# Single and Paired Substitutions in a Nanobody Against a RelE/ParE Family Toxin

Target, a bacterial type II toxin-antitoxin system RelE/ParE family toxin: MLSETFEVQFTDEAIANYDRLDADMKRRVNTALNTLVNNPLFGPNITKLHGRYAGLYRYRVGRYRIIYRIDKQHRKCIIRGIRTRGKAYAP

Starting nanobody, numbered sequentially like the target: QVQLQESGGGLVQAGGSLRLSCTASGRTSRILLVGWFRQAPGKDREFVAAIIWGSGRTDNAGSVKGRFTISRDNAKNTVYLQMNSLKPEDTAVYYCAATGLLGAKSPEEYDYWGQGTQVTVSS

Co-folded model of the target and the binder:
Amino acid sequence: MLSETFEVQFTDEAIANYDRLDADMKRRVNTALNTLVNNPLFGPNITKLHGRYAGLYRYRVGRYRIIYRIDKQHRKCIIRGIRTRGKAYAP
Amino acid sequence: QVQLQESGGGLVQAGGSLRLSCTASGRTSRILLVGWFRQAPGKDREFVAAIIWGSGRTDNAGSVKGRFTISRDNAKNTVYLQMNSLKPEDTAVYYCAATGLLGAKSPEEYDYWGQGTQVTVSS
């Protein structure tokens, strides 16, 4: 029953995005990341992306989006970016 | 619950090297950051270095930059602190600590602590 627990990993860009957040947003993102550890697949702030972004998910944190992919086989959640909604999907 | 166990401490001559290990067990998926702190006699615990559990990105305190390297072996759930060019002022009890918070540098931000391992650097 605890098969939903995932190891969270970060790209270099995601870490850089996080480092530029103010302290309040860092706290809120830390809370979101802990939610993703328990269940990165479903939740009120989670959207599975489609089309040209297929294979990605987003988690809404205020005006920011955490963009991530899931490796179910290895139980990993790889954070690709933490950006405002207008810039969330930039390559 | 996360358990942390340090090893590798000891007595070493100034200029020497030592590698500390910290093995994590339990609910390690809740760890986002692992850090090393040290406490010299009569002083508060101070930040030494940290590593992001999943990515391997690191941060070092200025006093040890260039001399200490933190790393992780994902397969062994183990974090290492390689300490080179040791000085007598590096003498302390070294603690491994873990947290579910990125960017944490104060002891109060870390939830899980090891028991500590003594490092003594002689002149």

Every structure and every binding outcome described here is computed by a structure prediction model; no assay has measured any of them.

Variant 1. The substitution is Gly100 to His, in the third binding loop (CDR3). In the starting design, the incumbent for now, Gly100 forms a backbone hydrogen bond to the target's Asn34. Introduce His100 and what you get is a predicted decline in binding, so the incumbent stays. The model settles on no trustworthy placement for the histidine. Perhaps the bulkier side chain does not fit this loop as it stands.

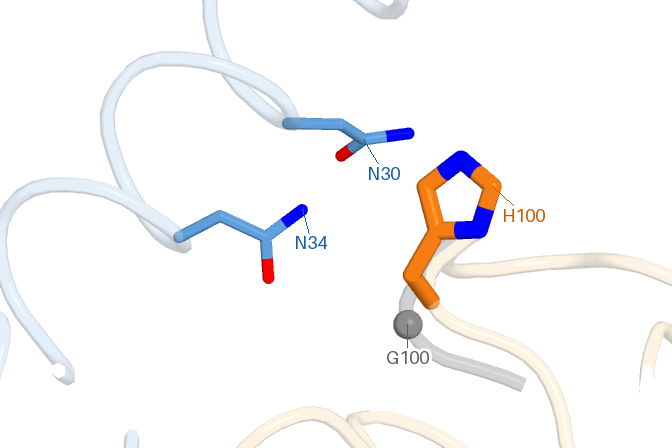
Gly100 to His, with the old side chain in gray, the new one in orange, and the target's Asn30 and Asn34 in blue. These views use one predicted model apiece and draw its polar contacts as dashes; only those that persist from model to model count as bonds in the text.

Variant 2. The substitution is Ile52 to Glu, in CDR2. Ile52 rests against Phe10 and Ile15 of the target, a greasy patch. Predicted change in binding for Ile52 to Glu: a decrease. The incumbent is kept. Glu52 has no reliable modelled position, and the likely reason is that a charged side chain is poorly suited to nonpolar neighbors.

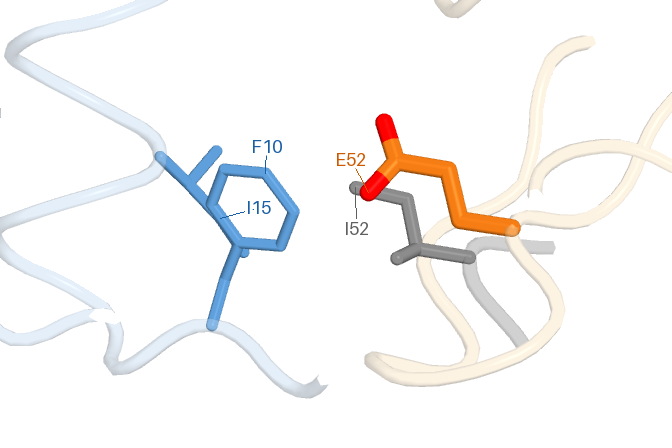
Ile52 to Glu, shown with the target's Phe10 and Ile15.

Variant 3. The substitution is Gly56 to Ser, also in CDR2. Gly56 has no lasting contact with the target. Against the target, the Ser56 variant is predicted to perform better than the incumbent, and it becomes the new one. Ser56 makes no lasting contact either, but nearby Gly54 now shares a backbone-to-backbone hydrogen bond with the target's Phe10. The serine may help indirectly, by favoring a loop shape that allows this bond.

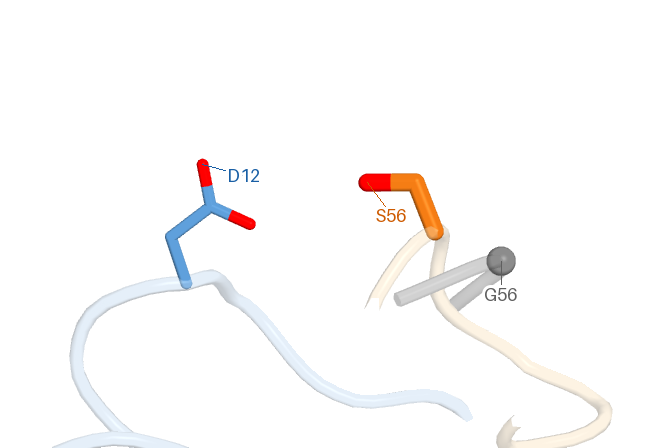
Gly56 to Ser, shown with the target's Asp12.

Variant 4. Two CDR3 substitutions come together: Gly100 to Pro and Leu102 to Ile. Gly100 offers its backbone hydrogen bond to Asn34; Leu102 nestles against the target's Phe10, Tyr18 and Leu33, and its backbone bonds to Tyr18 and Asn30. The pair makes predicted binding much weaker, and the incumbent stands. Neither new residue is placed with confidence. Proline's rigidity may disturb a loop that relies on its backbone, but the pair does not show which change is responsible.

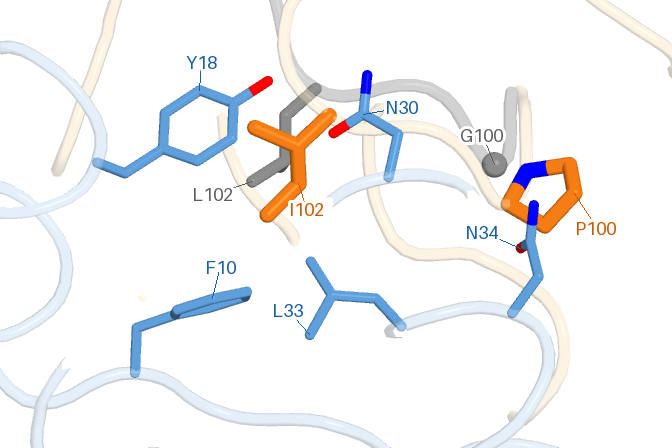
Leu102 to Ile and Gly100 to Pro, shown with the target's Phe10, Tyr18, Asn30, Leu33 and Asn34.

Variant 5. Again there are two substitutions: Arg30 to Tyr in CDR1 and Gly54 to Asp in CDR2. Arg30 hydrogen-bonds to the target's Asn38, and Gly54 holds the backbone bond to Phe10. Introduce both and what you get is a large predicted decline in binding. The incumbent remains. The model is unsure where either new side chain goes. An acid close to the target's own acidic Glu7 could be unfavorable, though this variant cannot separate the two changes.

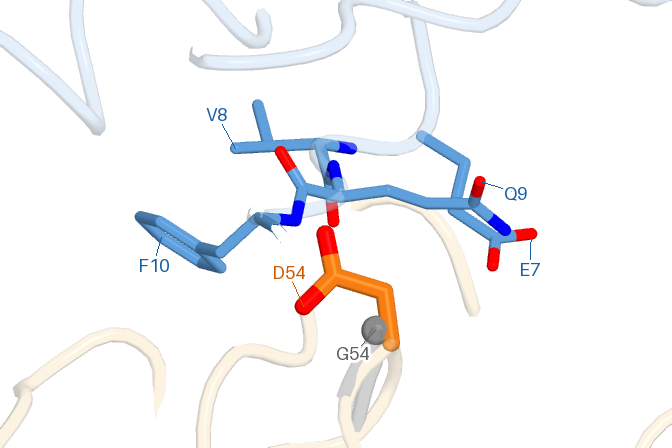
Gly54 to Asp, with the variant laid onto the earlier design's pose, shown with the target's Glu7, Val8, Gln9 and Phe10.

Variant 6. The substitution is Arg27 to His, at the start of CDR1. Arg27 has no steady contact with the target. Predicted change in binding for Arg27 to His: none to speak of. The incumbent keeps its arginine. His27 makes no steady contact either, which fits the flat result.

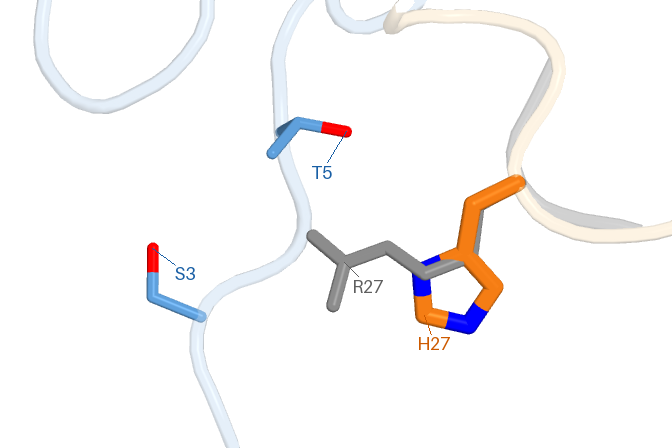
Arg27 to His, shown with the target's Ser3 and Thr5.

Variant 7. The substitution is Gly54 to Ser, returning to the CDR2 glycine whose backbone bonds to Phe10. Against the target, the Ser54 variant is predicted to perform on par with the incumbent, which is retained. The contacts do shift: the serine side chain hydrogen-bonds to the backbone of Val8 and touches Gln9, while the binder's Ser29 now leans on Glu7. In exchange, the bond to Phe10 goes, as does a salt bridge between the binder's Arg72 and Glu7. Gains and losses may roughly cancel.

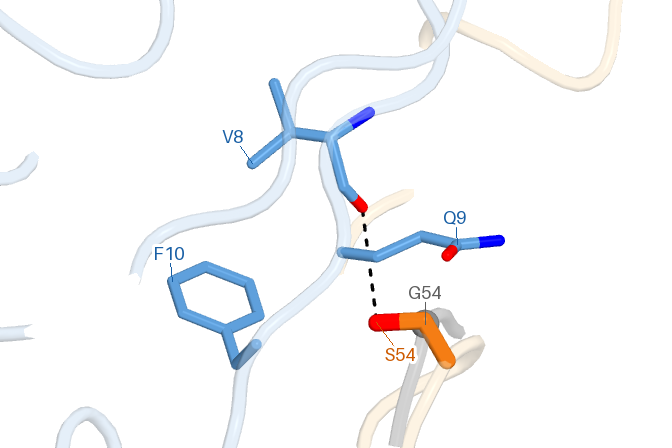
Gly54 to Ser, shown with the target's Val8, Gln9 and Phe10.

Variant 8. The substitution is Gly54 to Asp, this time alone. The residue it replaces is the same glycine, with its backbone bond to Phe10. Gly54 to Asp makes predicted binding much weaker, and the incumbent holds. Asp54 has no dependable position. Since small, uncharged serine is tolerated here, the negative charge is a plausible culprit. The result also shows that this change is damaging without Tyr30.

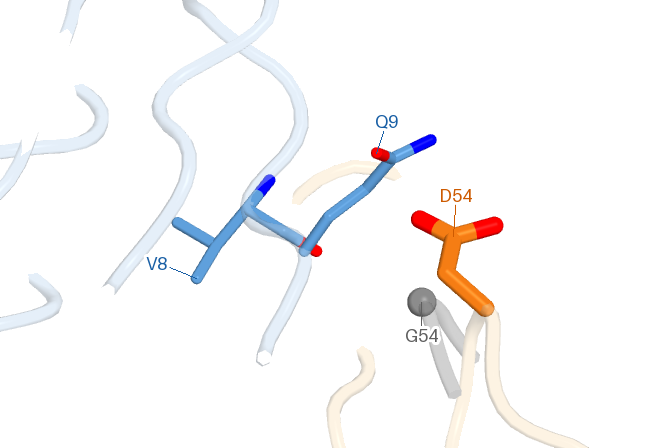
Gly54 to Asp as a single change, shown with the target's Val8 and Gln9.

Variant 9. Two substitutions are paired: Ser55 to Tyr in CDR2 and Leu102 to Tyr in CDR3. Ser55 only grazes Phe10 and Ile15, whereas Leu102 is well packed against Phe10, Tyr18 and Leu33 and bonds through its backbone to Tyr18 and Asn30. Introduce both tyrosines and what you get is a large predicted decline in binding; the incumbent stays in place. Neither tyrosine is confidently located. Two bulky rings may be more than the site can take, but their effects are not separated.

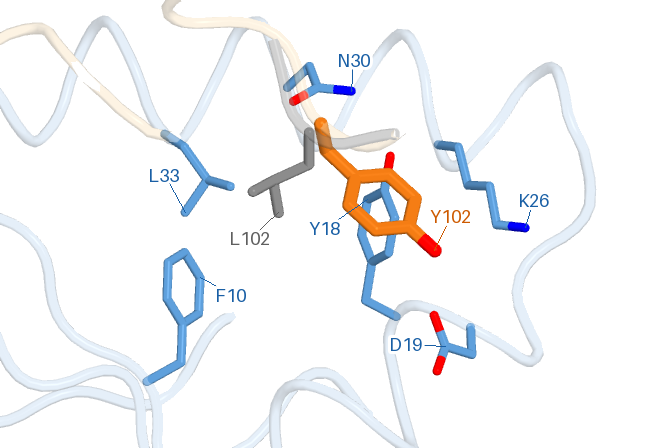
Leu102 to Tyr, with the variant laid onto the earlier design's pose, shown with the target's Phe10, Tyr18, Asp19, Lys26, Asn30 and Leu33.

Variant 10. The substitution is Ser55 to Trp, on its own. As before, Ser55 has only light contact with Phe10 and Ile15. Predicted change in binding for Ser55 to Trp: a large decrease. The incumbent is unchanged. The tryptophan's placement is uncertain, and its size is the likeliest problem where a small residue sits close to the target.

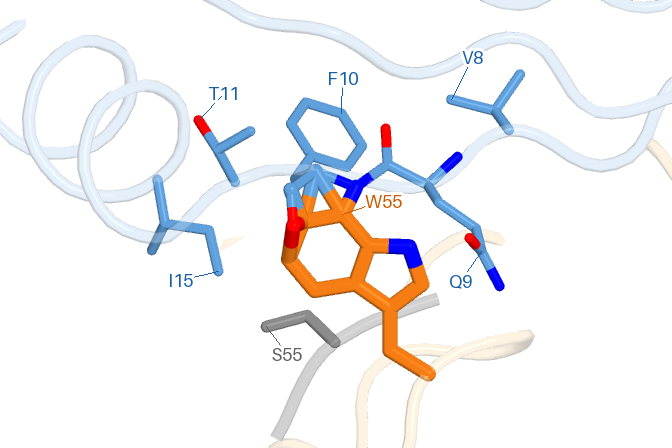
Ser55 to Trp, shown with the target's Val8, Gln9, Phe10, Thr11 and Ile15.

Variant 11. The substitution is Ser29 to Phe, in CDR1. Ser29 hydrogen-bonds to the target's Thr5. Against the target, the Phe29 variant is predicted to perform worse than the incumbent, which carries on. Phe29 cannot be placed reliably. Its nonpolar side chain has no means of replacing serine's hydrogen bond, which probably contributes.

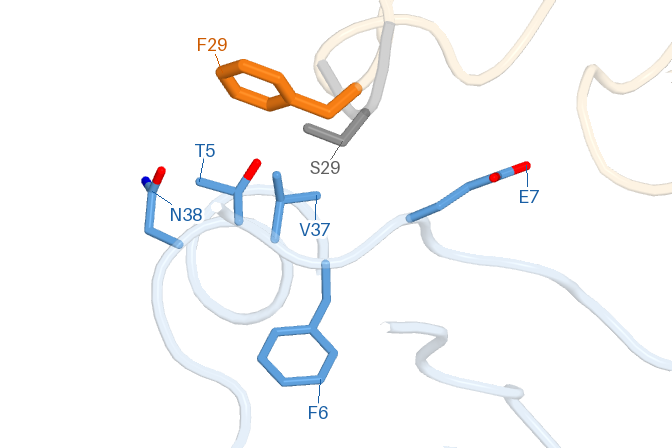
Ser29 to Phe, shown with the target's Thr5, Phe6, Glu7, Val37 and Asn38.

Variant 12. The substitution is Arg57 to Ser, at the far end of CDR2. Arg57 lies against Ile15 and forms a salt bridge with the target's Asp19. Arg57 to Ser makes predicted binding weaker, and the incumbent survives. Ser57 still touches Ile15, but the salt bridge is gone, and so is Gly54's backbone bond to Phe10. Losing a positive charge opposite an acid is the simplest explanation.

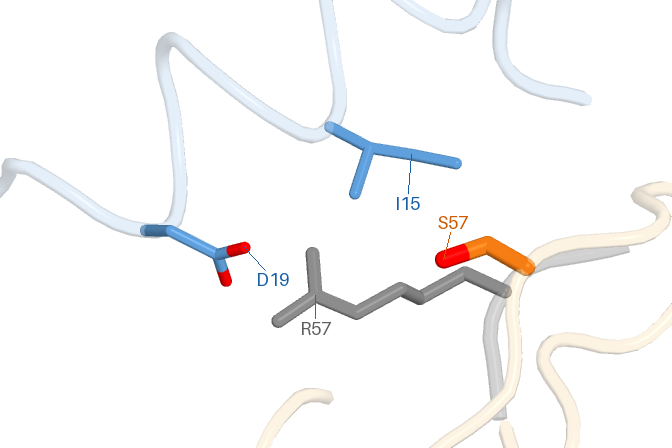
Arg57 to Ser, shown with the target's Ile15 and Asp19.

Variant 13. Two substitutions arrive together: Leu32 to Gln in CDR1 and Ser55 to Thr in CDR2. Leu32 packs against the target's Val8 and Leu33; Ser55 makes its usual light contact with Phe10 and Ile15. Introduce both and what you get is a large predicted decline in binding, leaving the incumbent as it was. Neither residue has a trusted position. Polar glutamine looks ill-matched to Val8 and Leu33, yet threonine's share remains unknown.

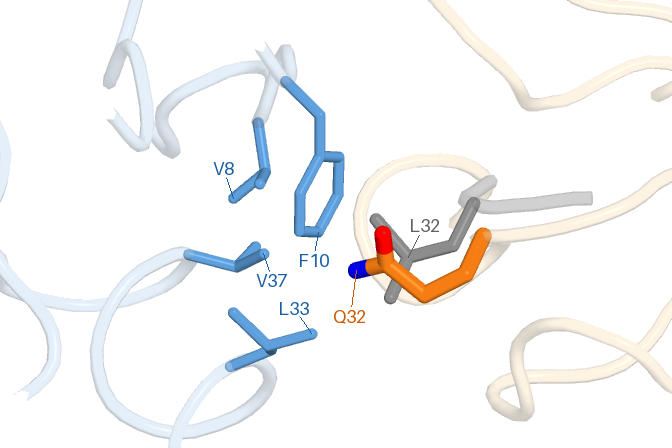
Leu32 to Gln, shown with the target's Val8, Phe10, Leu33 and Val37.

Variant 14. The pair is Arg30 to Leu in CDR1 and Leu101 to Ile in CDR3. Arg30 hydrogen-bonds to Asn38, and Leu101 packs against Asn30. Predicted change in binding for the pair: an increase. Both substitutions carry forward in a new incumbent. Oddly, the visible contacts thin out: Leu30 just brushes Val37, Ile101 just brushes Asn30, and Leu102 no longer packs against Leu33. The contacts therefore do not explain the gain, nor which substitution brings it.

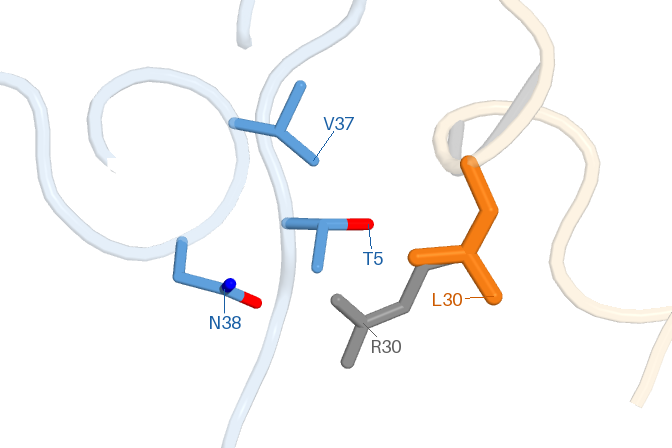
Arg30 to Leu, shown with the target's Thr5, Val37 and Asn38.

Variant 15. The substitution is Asp111 to Val, late in CDR3. Asp111 has no steady contact with the target. Against the target, the Val111 variant is predicted to perform better than the incumbent and takes its place. Val111 does not touch the target either. Ser29 now packs against Glu7, but the same contact appears with Ser54 without any gain, so the cause stays open.

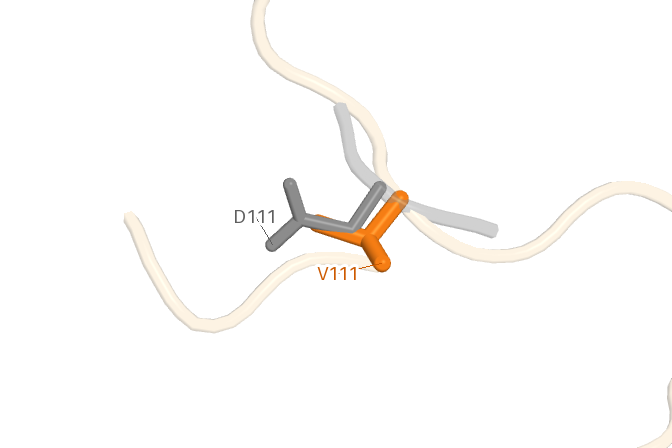
Asp111 to Val, where no target residue is close enough to be drawn.

Variant 16. The substitution is Leu30 to Lys, at the CDR1 position that began as arginine. Leu30 lightly touches Val37. Leu30 to Lys makes predicted binding weaker, so the incumbent keeps its leucine. Lys30 grazes both Asn34 and Val37, but Ser29 loses its packing on Glu7 and Gly100 loses a backbone bond to Asn30. A charged side chain beside nonpolar Val37 is a plausible drawback.

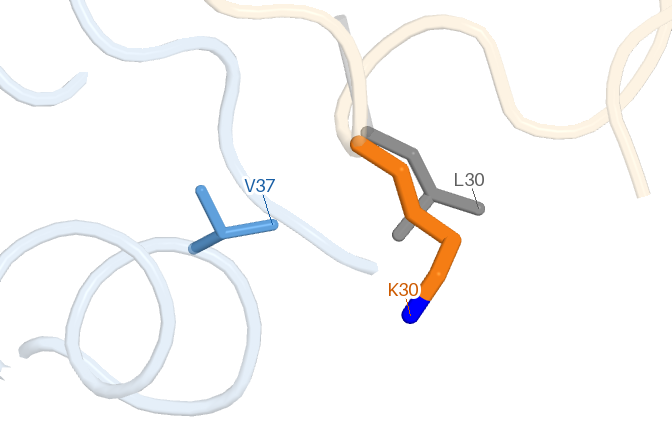
Leu30 to Lys, shown with the target's Val37.

Variant 17. The substitution is Gly100 to His, the same change as in the first variant, now in a background with Leu30, Ser56, Ile101 and Val111. Here Gly100 makes backbone hydrogen bonds to both Asn30 and Asn34. Introduce His100 and what you get is a predicted improvement in binding, and the variant becomes the incumbent. Both backbone bonds persist, and the histidine side chain also packs against Asn34. That added contact may account for the gain; which earlier substitution makes room for it is unknown.

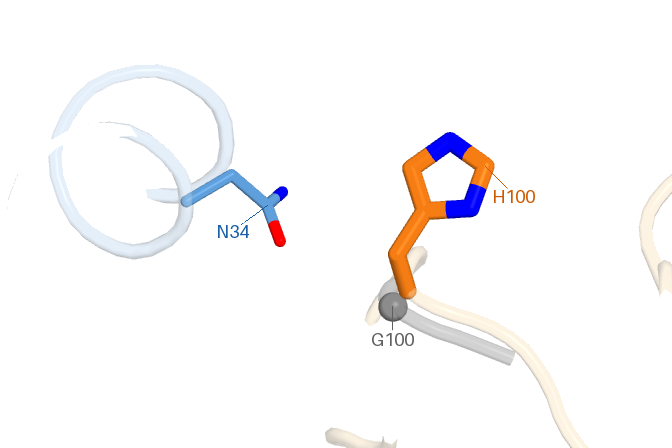
Gly100 to His in the later background, shown with the target's Asn34.

The last incumbent is the overall best, with predicted binding far better than the starting design's. It carries Leu30, Ser56, His100, Ile101 and Val111.

Final design: QVQLQESGGGLVQAGGSLRLSCTASGRTSLILLVGWFRQAPGKDREFVAAIIWGSSRTDNAGSVKGRFTISRDNAKNTVYLQMNSLKPEDTAVYYCAATHILGAKSPEEYVYWGQGTQVTVSS

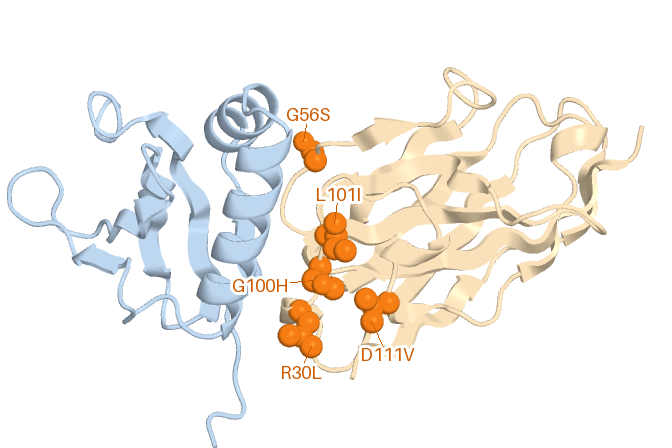
The whole final complex, with the target in pale blue, the binder in pale orange, and the side chains that differ from the start as orange spheres.

What does this target want from a binder? The predictions favor a nonpolar CDR2 residue at 52, against Phe10, and an arginine at 57, where it can pair with Asp19. Between them, position 54 does best small and uncharged: glycine and serine are level, while aspartate alone is very costly. Position 55 also favors a small residue. Tryptophan alone fails badly there; tyrosine and threonine fail only in pairs, so their own effects are unsettled.

In CDR1, the predictions favor serine at 29, near Thr5 and Glu7, over phenylalanine. At 30, leucine beats lysine directly, but its advantage over arginine is seen only alongside Ile101. Leucine at 32 suits Val8, though the case against glutamine rests on a pair.

In CDR3, backbone bonds to Asn30 and Asn34 recur in the best design. Histidine at 100 is favored only in the later background, so a substitution that loses once may merit another try. Leucine at 102 is worth keeping, with the caution that isoleucine and tyrosine were never tried there alone. Finally, Ser56 and Val111 are favored without touching the target, a reminder that contacts alone do not account for every predicted gain.